Biochemist: This site on a putative bacterial monooxygenase combines nonpolar helix surfaces with a strand offering backbone hydrogen bonds. How does a nanobody satisfy both?

The target is MPLTIIADIRAEAGREDLVHAELAKLVAPTRAEAGCLQYDLHRAHEDGRHFFFYETWEDRDLWQAHMAAPHIASYLAATEGAVASFTVTEMERVA

The starting nanobody is EVQLVESGGGVVQPGGSLRLSCAASGFTDSDGPGYWYRQAAGIERELIAAIASSGGTIYVDSVKGRFTISRDNSENTMYLQMNSLRAEDTGLYYCARWGYSRSGSRIDLEIIWGQGTLVTVSS

A model of the two together, with the target as the first chain:
């Protein structure tokens, strides 16, 4: 059963360009991961520090493996102190 | 307060072994992904090993076959067993884990870093 993930990332003030650049680096390696069906980065029109990923994964175990991936680990090191908040909503597609 | 404390670092000869521990306190769960990073002098912190919630492990090429990441969820502790140590393994070793806070269907996540434990490989 596919899993839908909405990841809401907010950069610290003044760090949004760094966060944007580092988030963009995640796209290609994540799309190559086993179980990744969709991984799309968005930036909010009304707040340039506010980013969203719309993600679809084959299952939750594969999404959890993604969280341990080397490119995630690199992102975490590169953005230390630059991310104000990170929120995930797990859901399933119903239509 | 959520906290990670590394221990087990020290001075060891090439070819030797060390076991690092990363003790977690204040976490509401024990099964999220965990990571070990290494920082050598003058170099940015780099991933060396990760363990997924399912228990799957990932290693960078330079430590494959020599290092083993593991965890004991009942003790809320993550480990790095380091064998066949080399001079290039010298550095400050950090652990990291996600802190989780759930409110309904919303999960707030924050990466938590330890303070680091020093490993020196020298003859």

Structural biologist: Every structure and binding verdict here is computed rather than measured. Numbering runs sequentially along each chain, without an antibody scheme.

Biochemist: Each step modifies the best design so far. What does methionine in place of Leu109, in CDR3, do?

Structural biologist: It gives a better predicted binder and is kept. Both residues lie against target Phe86 and Val88 and share a backbone hydrogen bond with Phe86. Flexible methionine may fit more comfortably, though the unchanged contacts don't establish that.

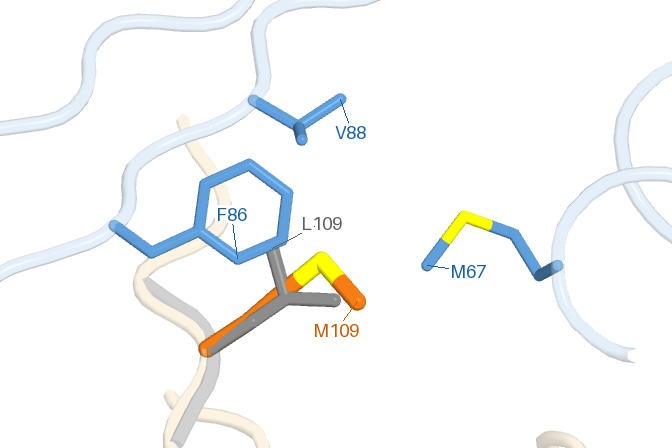
Methionine (orange) in place of Leu109 (gray), with target Met67, Phe86 and Val88 (blue). Throughout, dashed lines are the polar contacts of just the one model drawn; the description keeps to bonds found in a majority of the models.

Biochemist: And arginine in place of Gly56 with tyrosine in place of Ile58, both in CDR2?

Structural biologist: Predicted binding is about the same, so neither stays. Arginine only grazes target Ala65, while tyrosine takes over isoleucine's contact with target Pro70.

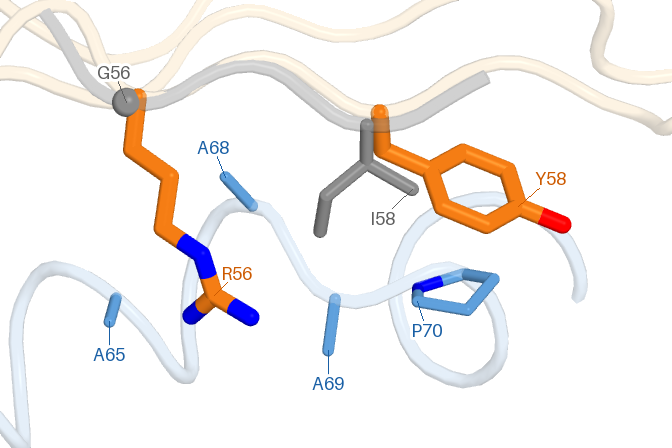
Arginine in place of Gly56 and tyrosine in place of Ile58, with target Ala65 and Pro70.

Biochemist: What about serine in place of Arg102 and proline in place of Asp108, in CDR3?

Structural biologist: The modelled interface deteriorates sharply. Serine removes a positive charge near target Arg60, but proline loses aspartate's hydrogen bond to target Thr87 and may strain the backbone running along that strand.

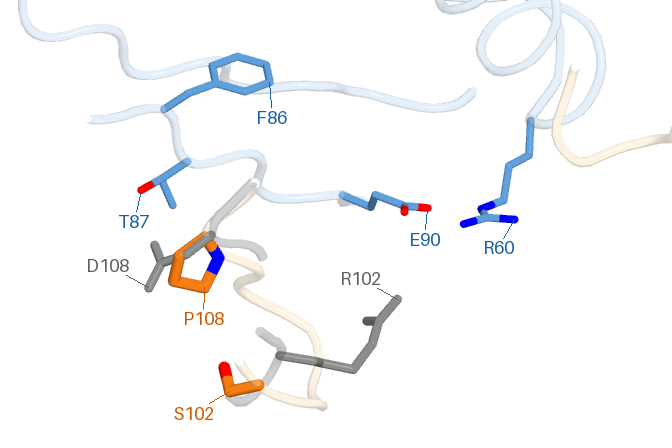
Serine in place of Arg102 and proline in place of Asp108, with target Arg60 and Thr87.

Biochemist: Glutamate in place of Asp29 in CDR1, glycine in place of Ser54 and arginine in place of Gly56?

Structural biologist: Predicted binding is stronger, and all three carry forward. Only arginine reaches the target, brushing Ala65. However, binder Ser53 gains a hydrogen bond to target Gln64, and binder Ile58 meets target Ala68, suggesting that CDR2 settles differently.

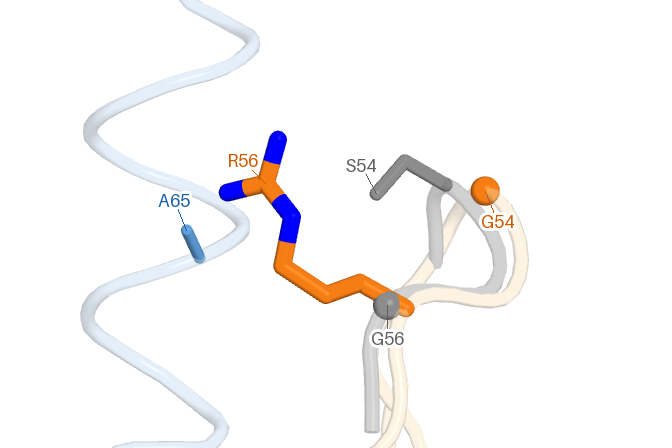
Glycine in place of Ser54 and arginine in place of Gly56, with target Ala65.

Biochemist: How about proline in place of Thr28, in CDR1, with tyrosine in place of Ile58?

Structural biologist: That is a poorer predicted binder. Position 28 stays off the interface. Tyrosine retains target Pro70 but loses Ala68, and binder Ser53 loses its hydrogen bond. Neither swap can be singled out.

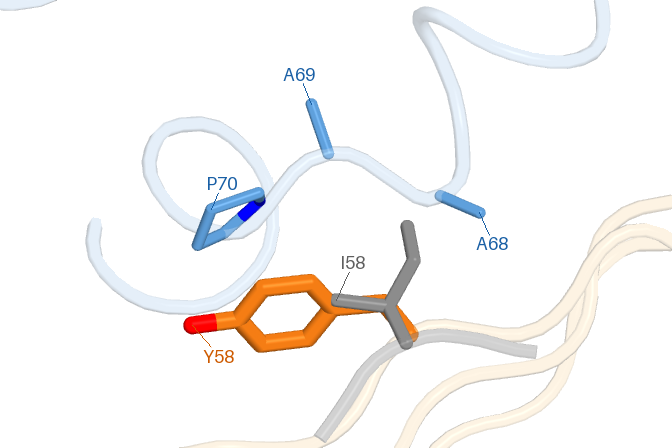
Tyrosine in place of Ile58, with target Ala68, Ala69 and Pro70.

Biochemist: Suppose tyrosine in place of Ile58 comes with CDR3 swaps, phenylalanine in place of Trp98 and arginine in place of Ser101?

Structural biologist: Expected binding hardly changes, so none is kept. Phenylalanine covers target Met67, Leu76 and Phe86 as tryptophan does, and position 101 makes no lasting contact. Tyrosine merely skims the target, and binder Ser53 again loses its bond.

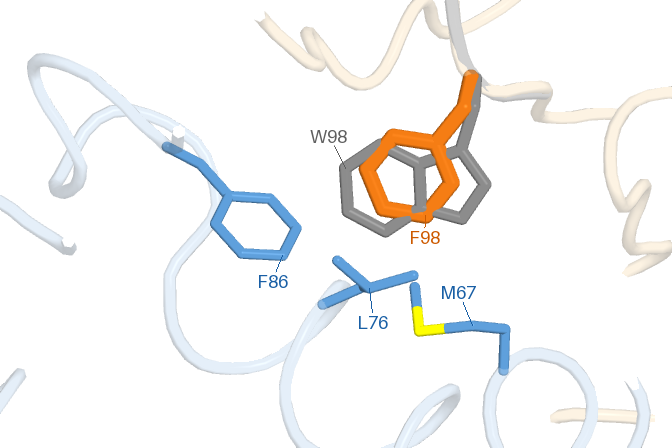
Phenylalanine in place of Trp98, with target Met67, Leu76 and Phe86.

Biochemist: Arginine in place of Tyr35, leucine in place of Arg56 and aspartate in place of Ser105?

Structural biologist: This is expected to be a much weaker binder, with no reliable placement on the target. In CDR1, Tyr35 normally hydrogen-bonds to the backbone of target Met67 and rests against Ala73 and Leu76. A charge plausibly suits that nonpolar patch badly, but the new contacts are unknown.

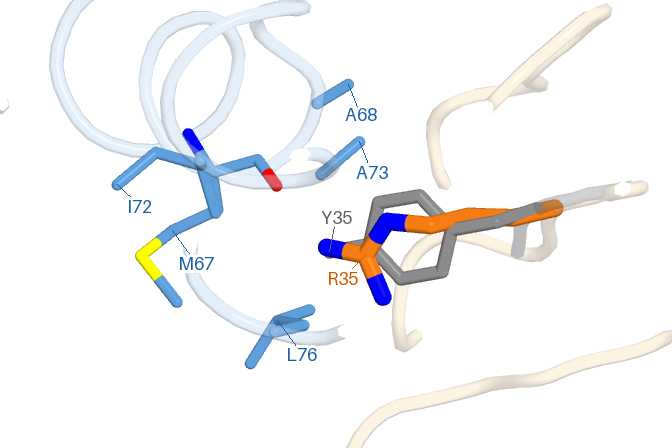
Arginine in place of Tyr35, overlaid on the earlier pose, with target Met67, Ala73 and Leu76.

Biochemist: What of valine in place of Ile51, lysine in place of Ala52 and glycine in place of Arg106?

Structural biologist: Predicted binding is far weaker. Valine loses a faint contact with target Ala68, and glycine gives up arginine's hydrogen bond to target Thr87. Lysine reaches target Ala65 and bonds to Asp61's backbone, but binder Ser53 no longer nestles against target Gln64, so the added bulk may crowd CDR2.

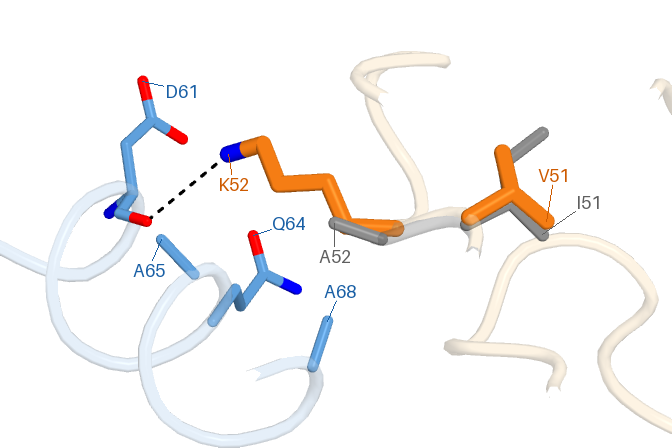
Valine in place of Ile51 and lysine in place of Ala52, with target Asp61, Gln64, Ala65 and Ala68.

Biochemist: Within CDR3, glutamate in place of Tyr100 and leucine in place of Ile111?

Structural biologist: The pair is expected to hurt. Position 100 has no stable contact either way. Leucine still touches target Leu76, but binder Trp113 no longer does, perhaps because the altered branching disturbs their shared packing.

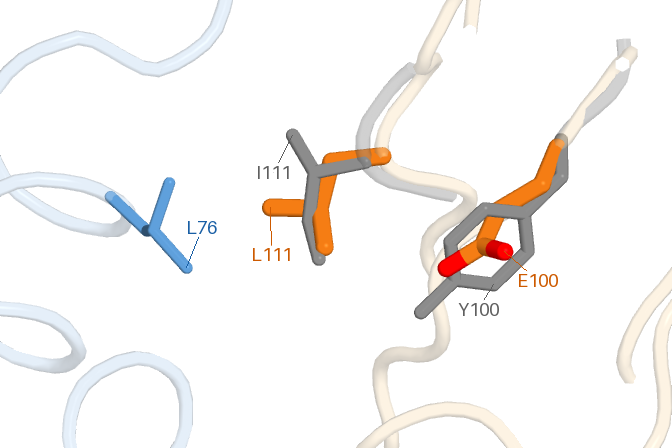
Glutamate in place of Tyr100 and leucine in place of Ile111, with target Leu76.

Biochemist: And leucine in place of Arg56 with proline in place of Arg106?

Structural biologist: That makes a far poorer predicted binder. Leucine settles on target Ala65, but target Thr87 loses hydrogen bonds from binder positions 106 and 108, and binder Ser53 loses its bond too. Proline may distort the segment beside the strand.

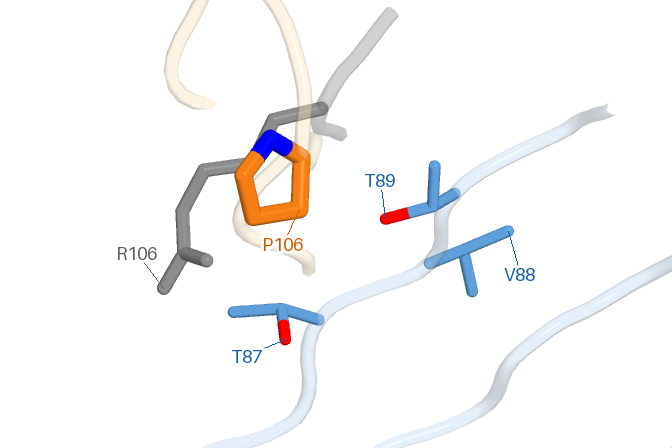
Proline in place of Arg106, with target Thr87, Val88 and Thr89.

Biochemist: Threonine in place of Ser105, glycine in place of Arg106 and valine in place of Ile111?

Structural biologist: Predicted binding holds level, and the best design so far stands. Threonine grazes target Thr89, and valine preserves the contact with target Leu76. Arginine's bond to target Thr87 seems dispensable, which points toward the CDR2 swaps in the earlier step containing Gly106.

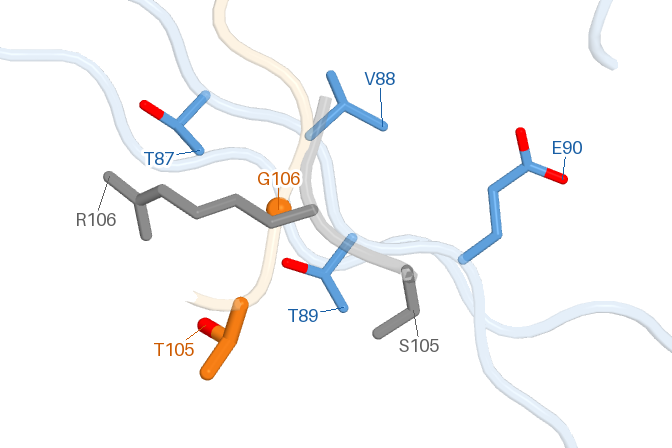
Threonine in place of Ser105 and glycine in place of Arg106, with target Thr87 through Glu90.

Biochemist: What follows from phenylalanine in place of Tyr35 and leucine in place of both Arg106 and Ile111?

Structural biologist: The modelled interface deteriorates greatly. Lacking the hydroxyl, phenylalanine loses the bond to target Met67 and sits against Ala68. Leu106 cannot keep the bond to target Thr87, and binder Trp113 leaves target Leu76, Ala77 and Glu80. New hydrogen bonds from binder Trp98 and Tyr100 apparently cannot compensate.

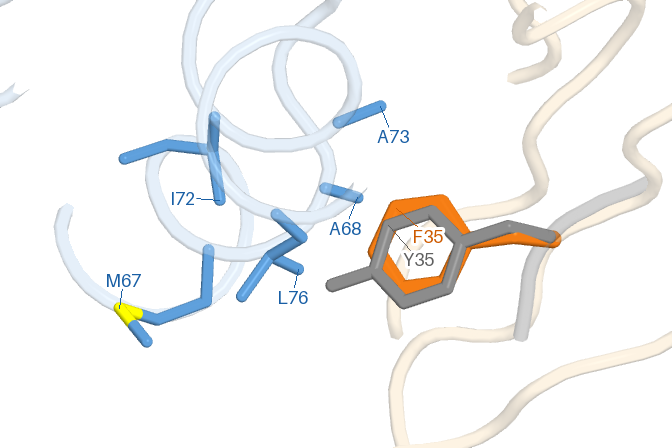
Phenylalanine in place of Tyr35, with target Met67, Ala68 and Leu76.

Biochemist: Valine in place of both Tyr35 and Ile51, with serine in place of Asp108?

Structural biologist: These are expected to hurt badly. Tyrosine's bond to target Met67 and aspartate's to target Thr87 vanish. The nanobody shifts, gaining contacts with target Gln64 but breaking framework Tyr37's bond to target Ala73 and framework Arg45's salt bridge to target Glu80. The shorter side chains may fail to anchor it.

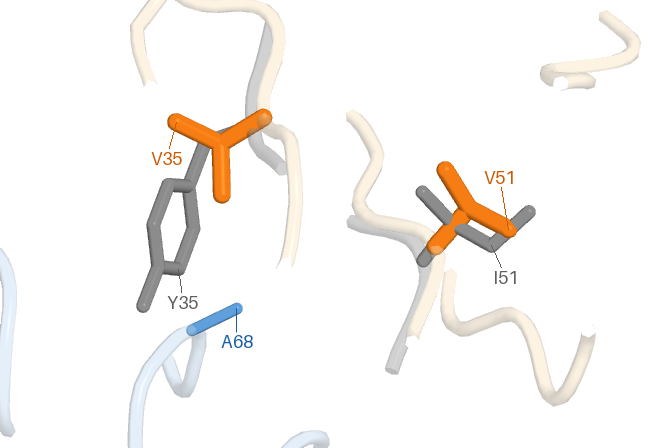
Valine in place of Tyr35 and Ile51, with target Ala68 and the old binder overlaid on the new pose.

Biochemist: How about tyrosine in place of Ile58 and aspartate in place of Gly99, in CDR3?

Structural biologist: There is little predicted change, and neither is adopted. Position 99 makes no steady contact, while tyrosine keeps target Pro70 and loses Ala68. Binder Ser53's bond disappears again.

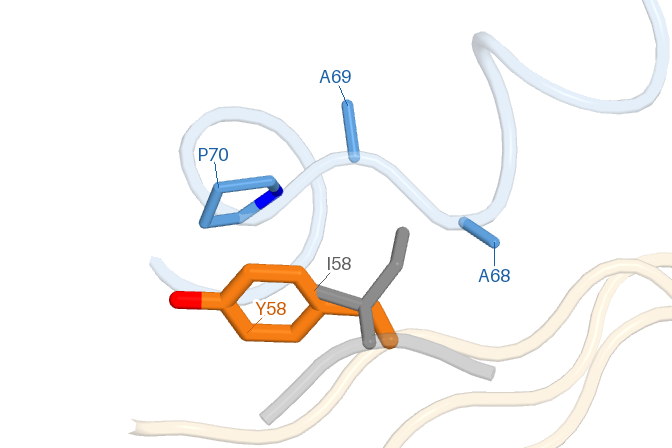
Tyrosine in place of Ile58, with target Ala68, Ala69 and Pro70.

Biochemist: And phenylalanine in place of Trp98 with aspartate in place of Gly99?

Structural biologist: The modelled interface improves, and both stay. Phenylalanine keeps tryptophan's partners, and aspartate remains off the target. Although binder Ser53 loses its bond, Ser105 gains a backbone hydrogen bond with target Glu90, and binder Met109 reaches target Trp63. CDR3 may seat more closely. Each swap also appears in a neutral step alongside Tyr58, so neither earns sole credit.

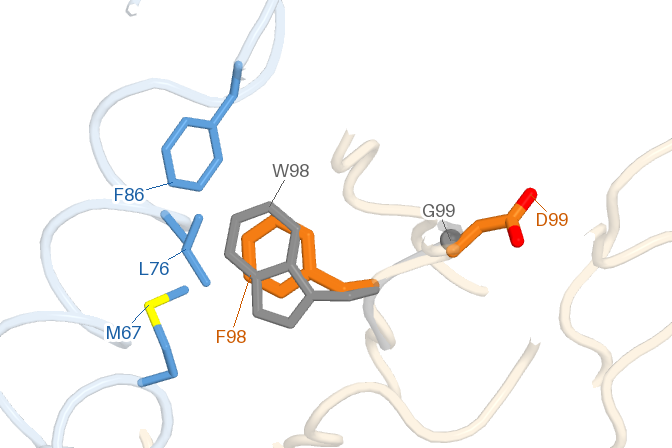
Phenylalanine in place of Trp98 and aspartate in place of Gly99, with target Met67, Leu76 and Phe86.

Biochemist: Serine in place of Ala52, asparagine in place of Arg56 and histidine in place of Ile107?

Structural biologist: Predicted binding is much weaker. Serine changes little, and histidine keeps the backbone bond to target Val88 while adding a hydrogen bond to Glu90. But asparagine loosens the contact with target Ala65, and binder Met109 leaves target Trp63. Lost packing may outweigh the new bond.

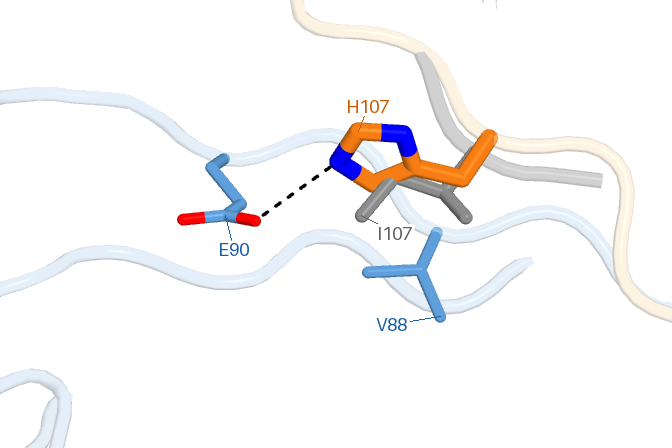
Histidine in place of Ile107, with target Val88 and Glu90.

Biochemist: Which design comes out best overall?

Structural biologist: The one carrying Glu29, Gly54, Arg56, Phe98, Asp99 and Met109, a far better predicted binder than the start, with a confidently modelled interface.

Its sequence is EVQLVESGGGVVQPGGSLRLSCAASGFTESDGPGYWYRQAAGIERELIAAIASGGRTIYVDSVKGRFTISRDNSENTMYLQMNSLRAEDTGLYYCARFDYSRSGSRIDMEIIWGQGTLVTVSS

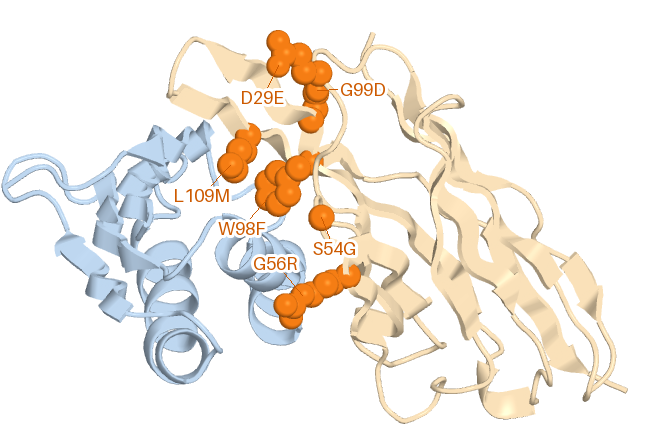
The final complex, with the target pale blue, the binder pale orange and side chains differing from the start as orange spheres.

Biochemist: So what does this target want?

Structural biologist: On the helical side, the predictions favor binder Tyr35, offering both ring and hydroxyl, an aromatic residue at 98, and isoleucine or valine at 111 against target Leu76. Framework Tyr37, Leu47 and Trp113 add packing, and Arg45 pairs with target Glu80, though no swap tests these four.

Along the strand, they favor backbone bonds from binder 105, 107 and 109 to target Glu90, Val88 and Phe86, with nonpolar methionine at binder 109 and Asp108 bonding to target Thr87. They disfavor designs that replace binder Tyr35 or carry proline at 106 or 108, lysine at 52, histidine at 107 or leucine at 111, although each warning rests on combined swaps.